Side-chain changes in an antibody Fv modelled against Acinetobacter TrbM

The target was the TrbM protein of Acinetobacter, or possibly one domain of it. The site was a largely helical surface with an adjoining loop, and the binder was an antibody Fv. All structures and binding outcomes described here were computed, and none came from an experiment.

Target sequence: MNKIFLTCLVVVCSSISNAKVETVKLEDCKDNADLLGYVTSIQGICGLHVDQQSKLMQYINQTNRKCIATYGEKSMANATKMGIFSVKAEMDDVGRNSTCARALQDYSEFFDFKR

Starting design: VH: DVQLQESGPSLVKPSQTLSLTCSVTGDSVSRRYWSWIRKFPGNRLEYMGYVKTSDVTYYNPSLKSRISITRDTSKNQYYLDLNSVTTEDTATYYCANSMLDYWGQGTLVTVSA VL: DIVLTQSPATLSVTPGNSVSLSCRASQSILLFVHWYQQKSHESPRLLIKFNSLLESGIPSRFSGSGSGTDFTLSINSVETEDFGMYFCQQGNPEPFTFGGGTKLEIK

Residues are numbered sequentially along each chain, not by an antibody scheme, and binder residues are marked VH or VL. At the start, VH lay against the target loop around G47 and H49, while VL covered helical residues including T40, K81 and I84. In each round a script altered the best design so far, called the parent.

Round 1. Per the model, VH Y50L probably enhanced recognition of the target. The CDR-H2 tyrosine had packed against target H49 and hydrogen-bonded to it, whereas leucine kept only the packing. Meanwhile VH Y33 left target Q43 and G47 for L48 and formed hydrogen bonds to the backbone of target D112 and F113. This rearrangement may have outweighed the lost bond. The variant became the parent.

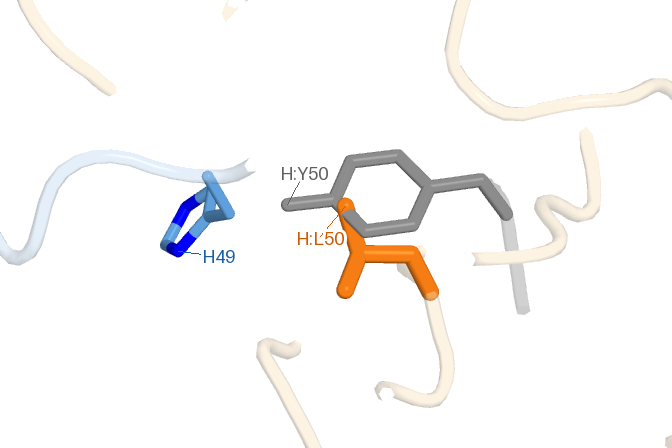
VH Y50L beside target H49, with the old side chain in gray, the new one in orange and target residues in blue. Here and below, any dashes link polar atoms that lie close in one sampled model; the description keeps to bonds found in a majority of the models.

Round 2. The VH T53A, VL L31I/L53F variant was expected to bind far less tightly than the parent. VH T53 had contacted target F113 and the K114 backbone, VL L31 had rested on target K81 and I84, and VL L53 on target F85 and K88. The variant could not be placed reliably on the target, so the loss could not be traced to any one change. It was discarded.

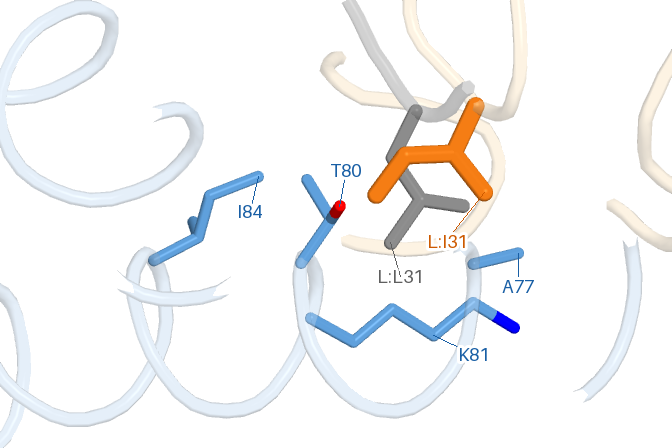
VL L31I with target A77, T80, K81 and I84.

Round 3. The sequence containing VH K52Y bound much more tightly in the prediction. The CDR-H2 lysine had hydrogen-bonded to target H49 and lain against H49 and D112. Tyrosine spread across target G47, L48 and H49 and hydrogen-bonded to Q43, while VH Y33 returned to target G47. A rigid ring with a polar tip seemed to suit this loop better than a flexible, charged chain. The change was carried forward.

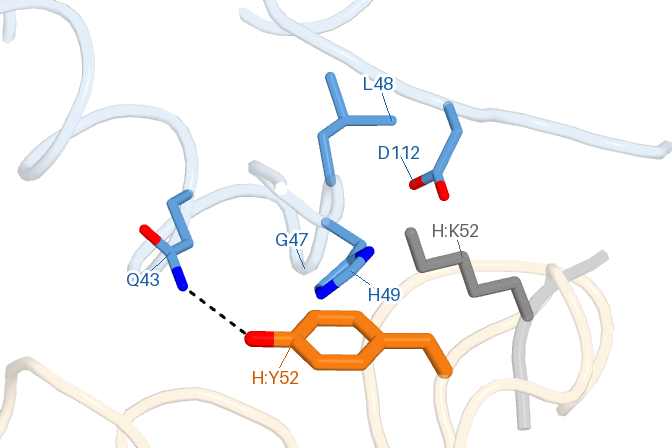
VH K52Y with target Q43, G47, L48, H49 and D112.

Round 4. Against the target, the VL N92L form was predicted to perform worse than the parent. The CDR-L3 asparagine had sat against target T40, but leucine only grazed L36, T40 and Q52, and VL F50 also lost touch with target T40. A small amide probably fitted beside the threonine better than a branched hydrocarbon. Asparagine was retained.

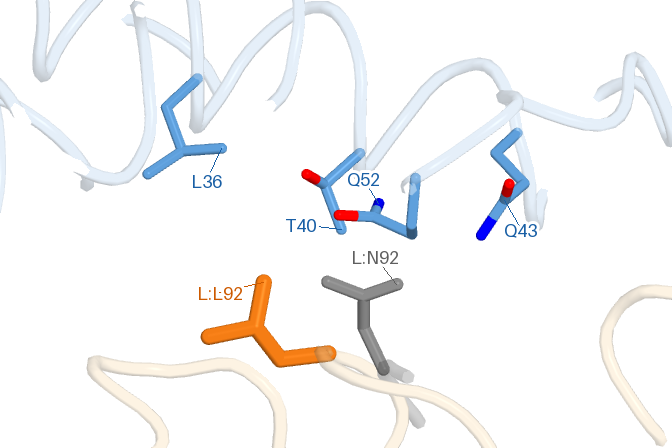
VL N92L with target L36, T40, Q43 and Q52.

Round 5. According to the model, VL S52F probably left recognition intact. The CDR-L2 serine had scarcely reached target K81 and F85, while phenylalanine packed against K81 and I84. However, VL F50 lost target I45 and VL L53 lost target F85, so the ring may have traded one set of contacts for another. The parent was unchanged.

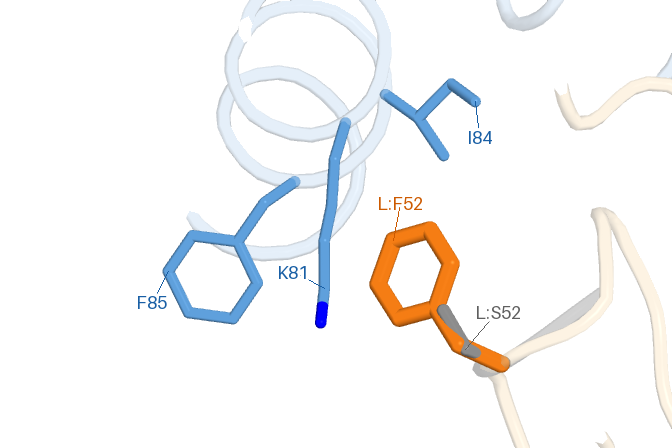
VL S52F with target K81, I84 and F85.

Round 6. The VL P93L variant was expected to bind much less tightly than the parent. The proline had made no lasting contact with the target, and the variant gave no dependable model of the complex, so contacts did not explain the result. Proline restricts the backbone and may have held CDR-L3 in shape. It stayed in place.

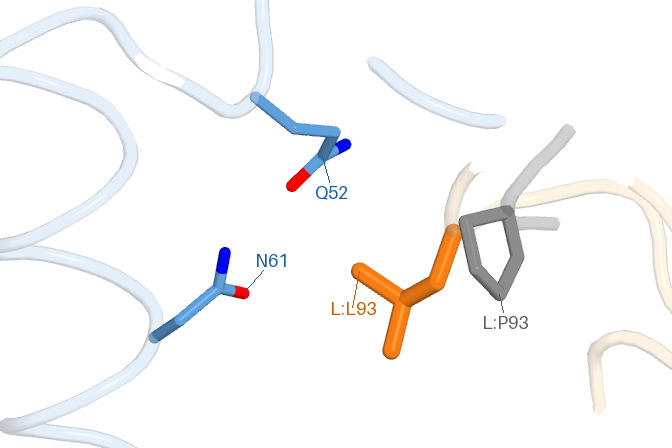
VL P93L with target Q52 and N61.

Round 7. The sequence containing VH M99D bound far more loosely in the model. The CDR-H3 methionine had packed against target G44 and I45, whereas aspartate only brushed these residues and R96. A short, charged side chain was probably a poor match for this nonpolar patch, and the nearby target arginine offered no evident compensation. Methionine was kept.

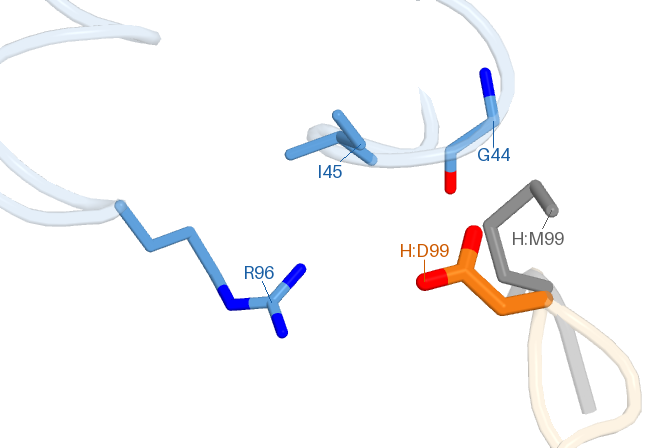
VH M99D with target G44, I45 and R96.

Round 8. The VH Y52L, VL S28H/F50T form performed far worse than the parent in predicted binding. VH Y52 had covered the target loop, VL S28 had lightly touched target E73, and VL F50 had spanned target T40, S41, I45 and I84. No credible arrangement of the complex emerged. Removing two aromatic rings was a plausible cause, but this round could not separate the changes, and none was kept.

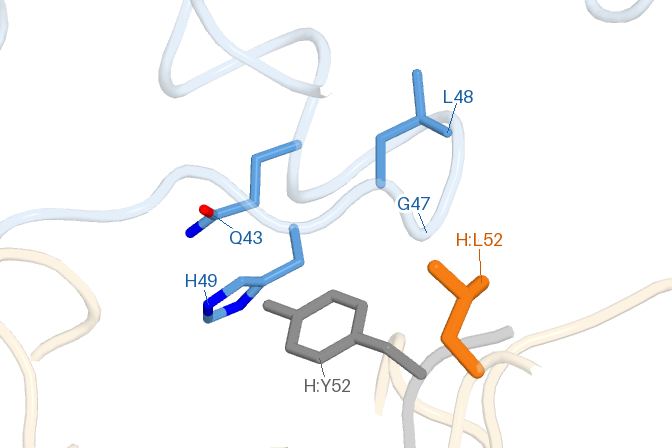
VH Y52L with target Q43, G47, L48 and H49.

Round 9. Per the model, VH N97Q/M99Y with VL L53W probably left recognition about the same. VH Q97, like the asparagine before it, hardly reached target R96. VH Y99 kept the contact with target G44 but lost I45. VL W53 retained the leucine's contacts with target I84, F85 and K88 and extended to I45, V87 and M91. Gains and losses may have cancelled, and the parent stood.

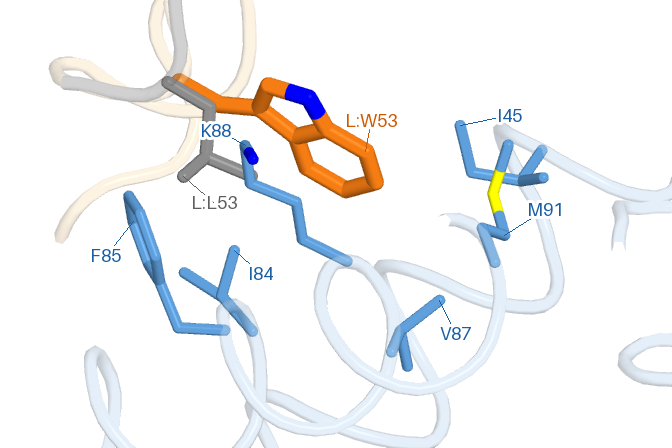
VL L53W with target I45, I84, F85, V87, K88 and M91.

Round 10. The VH Y33R/T53S, VL L31Y variant was expected to bind far less tightly than the parent. VH Y33 had lain on target G47, VH T53 had just reached target K114, and VL L31 had nestled among target A77, T80, K81 and I84. The model found no convincing placement. Either the new charge near the target loop or the larger ring against the helix could have interfered. The set was dropped.

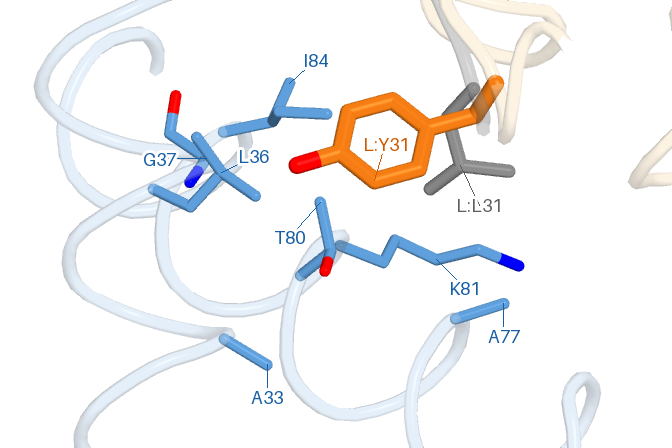
VL L31Y, with the variant laid onto the parent's pose, near target A77, T80, K81 and I84.

Round 11. The sequence containing VL F32V was predicted to bind much more loosely. The CDR-L1 phenylalanine had bridged target T40 and T80, but valine reached only T40. VL L31 also lost target I84, and VL F50 lost target I45. New contacts from VL L30 to target L36, N64 and I68 did not make up the difference. The ring was probably needed to span the two helices, and it was retained.

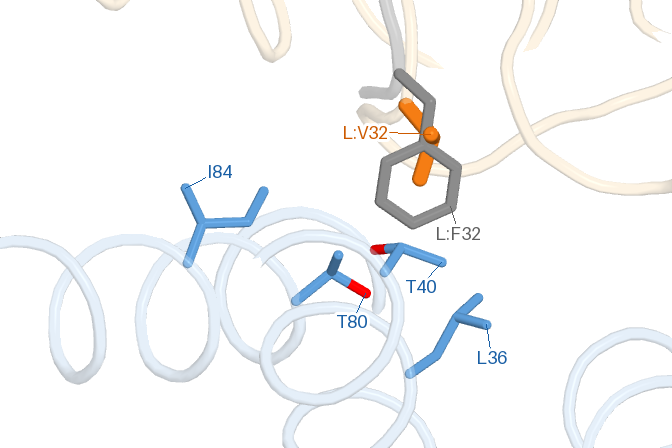
VL F32V with target L36, T40, T80 and I84.

Round 12. In computed binding, the VH Y52W, VL F32M/F50I form performed far worse than the parent. It replaced the tyrosine on the target loop and both phenylalanines around target T40, and its position on the target was uncertain. All three replacements were hydrophobic, which suggested that shape mattered as well, although no single change could be blamed. The parent remained.

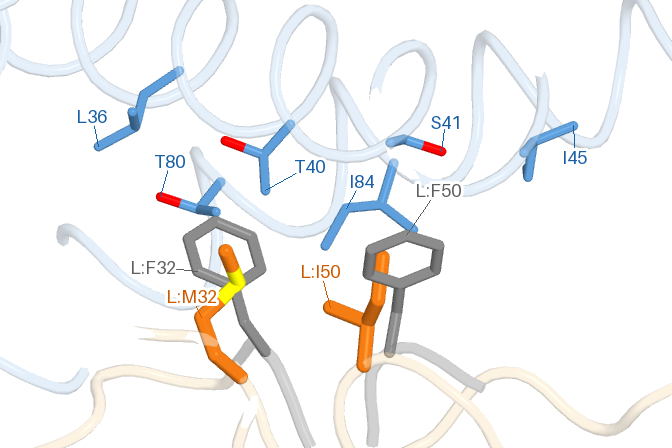
VL F32M/F50I, with the variant laid onto the parent's pose, near target T40, S41, I45, T80 and I84.

Round 13. Per the model, VH Y52L alone probably impaired recognition severely. Leucine gave up the tyrosine's hydrogen bond to target Q43 and its packing on G47, L48 and H49, and touched F113 instead. Together with round 3, this suggested that the loop favored tyrosine's flat ring, its hydroxyl or both. The same change may have accounted for much of the loss in round 8. Tyrosine was kept.

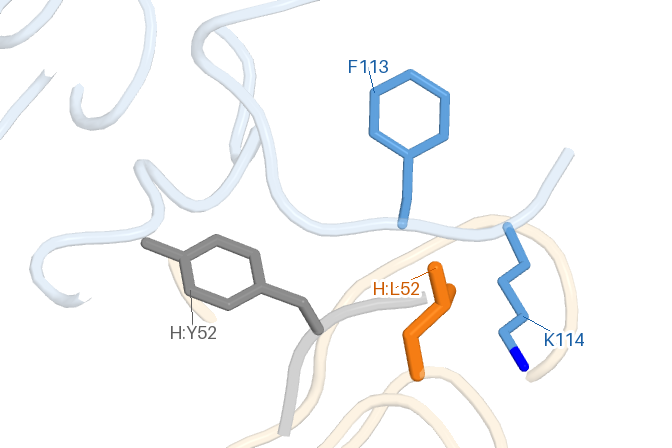
VH Y52L, with the parent laid onto the new pose, near target F113 and K114.

Round 14. The VH L50Y, VL S52F/G91N variant was expected to bind more tightly than the parent. VH L50 had by then lost steady contact with the target, and tyrosine restored the hydrogen bond to target H49. VL F52 again packed against target K81 and I84. In CDR-L3, VL N91 lightly touched target T40 and Q43, where glycine had made no stable contact. VH R31 also gained a hydrogen bond to target N97. VL S52F had been neutral alone, but neither of the other changes was isolated, so the credit belonged to the set. All three were carried forward.

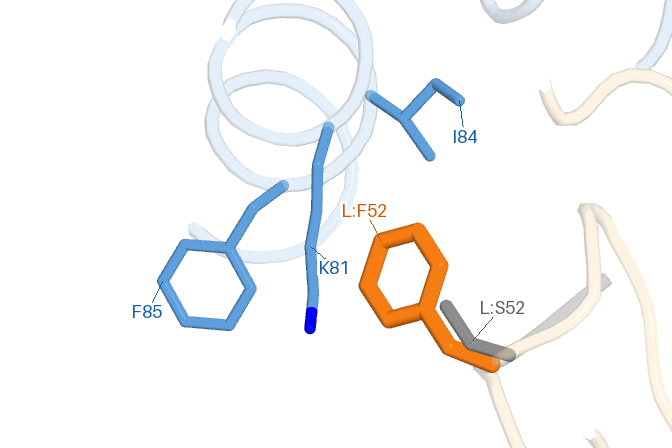
VL S52F with target K81, I84 and F85.

Round 15. The sequence containing VH Y50M bound far more loosely in the prediction. Methionine packed against target H49 without the tyrosine's hydrogen bond. VH R32 lost target G47, and VH Y33 lost target Q43 and its backbone bond with G47. Leucine had also lacked a hydroxyl yet helped in round 1, so the missing bond was not a sufficient explanation. The preference here probably depended on neighboring residues, such as VH Y52. The change was not kept.

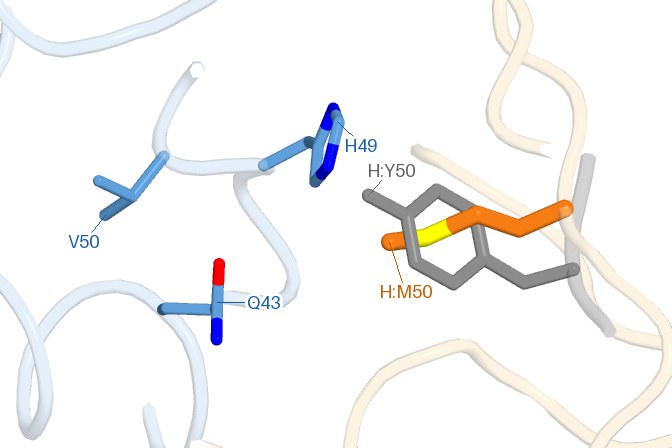
VH Y50M with target Q43, H49 and V50.

Round 16. Against the target, the VH R31Q form was predicted to perform on a par with the parent. The CDR-H1 arginine had hydrogen-bonded to target N97, whereas the glutamine residue bonded to target R115 through a backbone contact. VH Y52 lost target F113. Neither the arginine's charge nor its bond appeared essential, and the parent was retained.

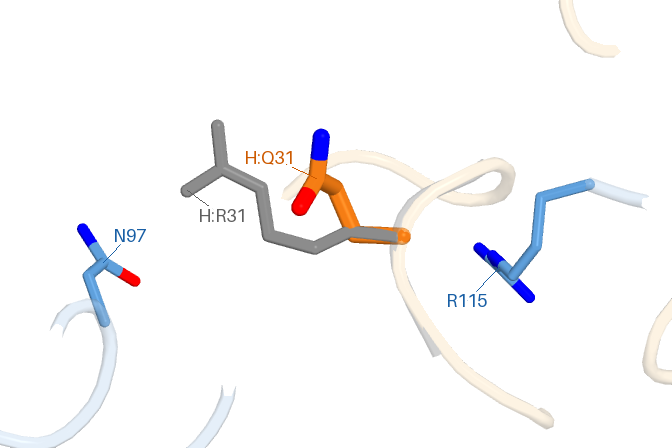
VH R31Q with target N97 and R115.

The best design was the one from round 14. It differed from the start by VH K52Y and VL S52F/G91N, with VH position 50 back at tyrosine. Its predicted binding was far better than that of the starting design, and its interface was modelled with confidence.

Final design: VH: DVQLQESGPSLVKPSQTLSLTCSVTGDSVSRRYWSWIRKFPGNRLEYMGYVYTSDVTYYNPSLKSRISITRDTSKNQYYLDLNSVTTEDTATYYCANSMLDYWGQGTLVTVSA VL: DIVLTQSPATLSVTPGNSVSLSCRASQSILLFVHWYQQKSHESPRLLIKFNFLLESGIPSRFSGSGSGTDFTLSINSVETEDFGMYFCQQNNPEPFTFGGGTKLEIK

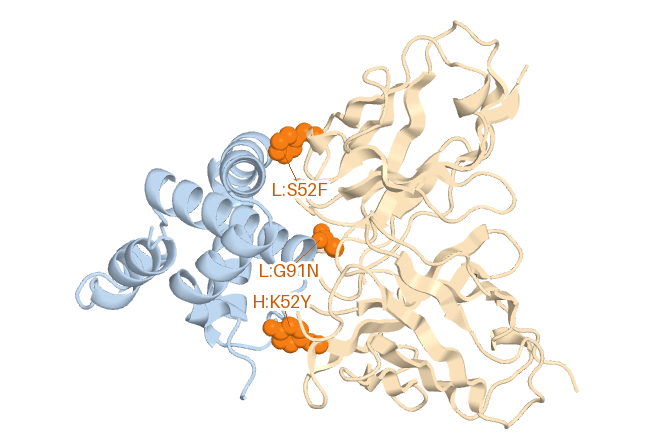
The whole final complex, with the target in pale blue, the binder in pale orange and side chains that differ from the start as orange spheres.

On the target loop, the predictions favored tyrosine at VH 52 over lysine or leucine. In the final model it lay against target L48, H49 and F113. VH Y50 hydrogen-bonded to target H49, although the best residue at that position depended on context. VH Y33 and S98 bonded to the target backbone around G44 and G47. Beside target G44 and I45, VH 99 favored a large, uncharged side chain such as methionine.

On the helices, the predictions favored a nonpolar surface formed by VL L31, F32 and F50, with the ring of VL F32 reaching from target T40 to T80. VL L31 and F50 were changed only in combinations, so their individual importance was less certain. CDR-L3 was best left with the small, polar VL N92 beside target T40 and with proline at VL 93. The changes to avoid were shrinking VH Y52 or VL F32, placing aspartate at VH 99 or methionine at VH 50, and putting leucine at VL 92 or 93. Extra bulk at VL 52 or 53 was tolerated, but more contact did not by itself improve predicted binding.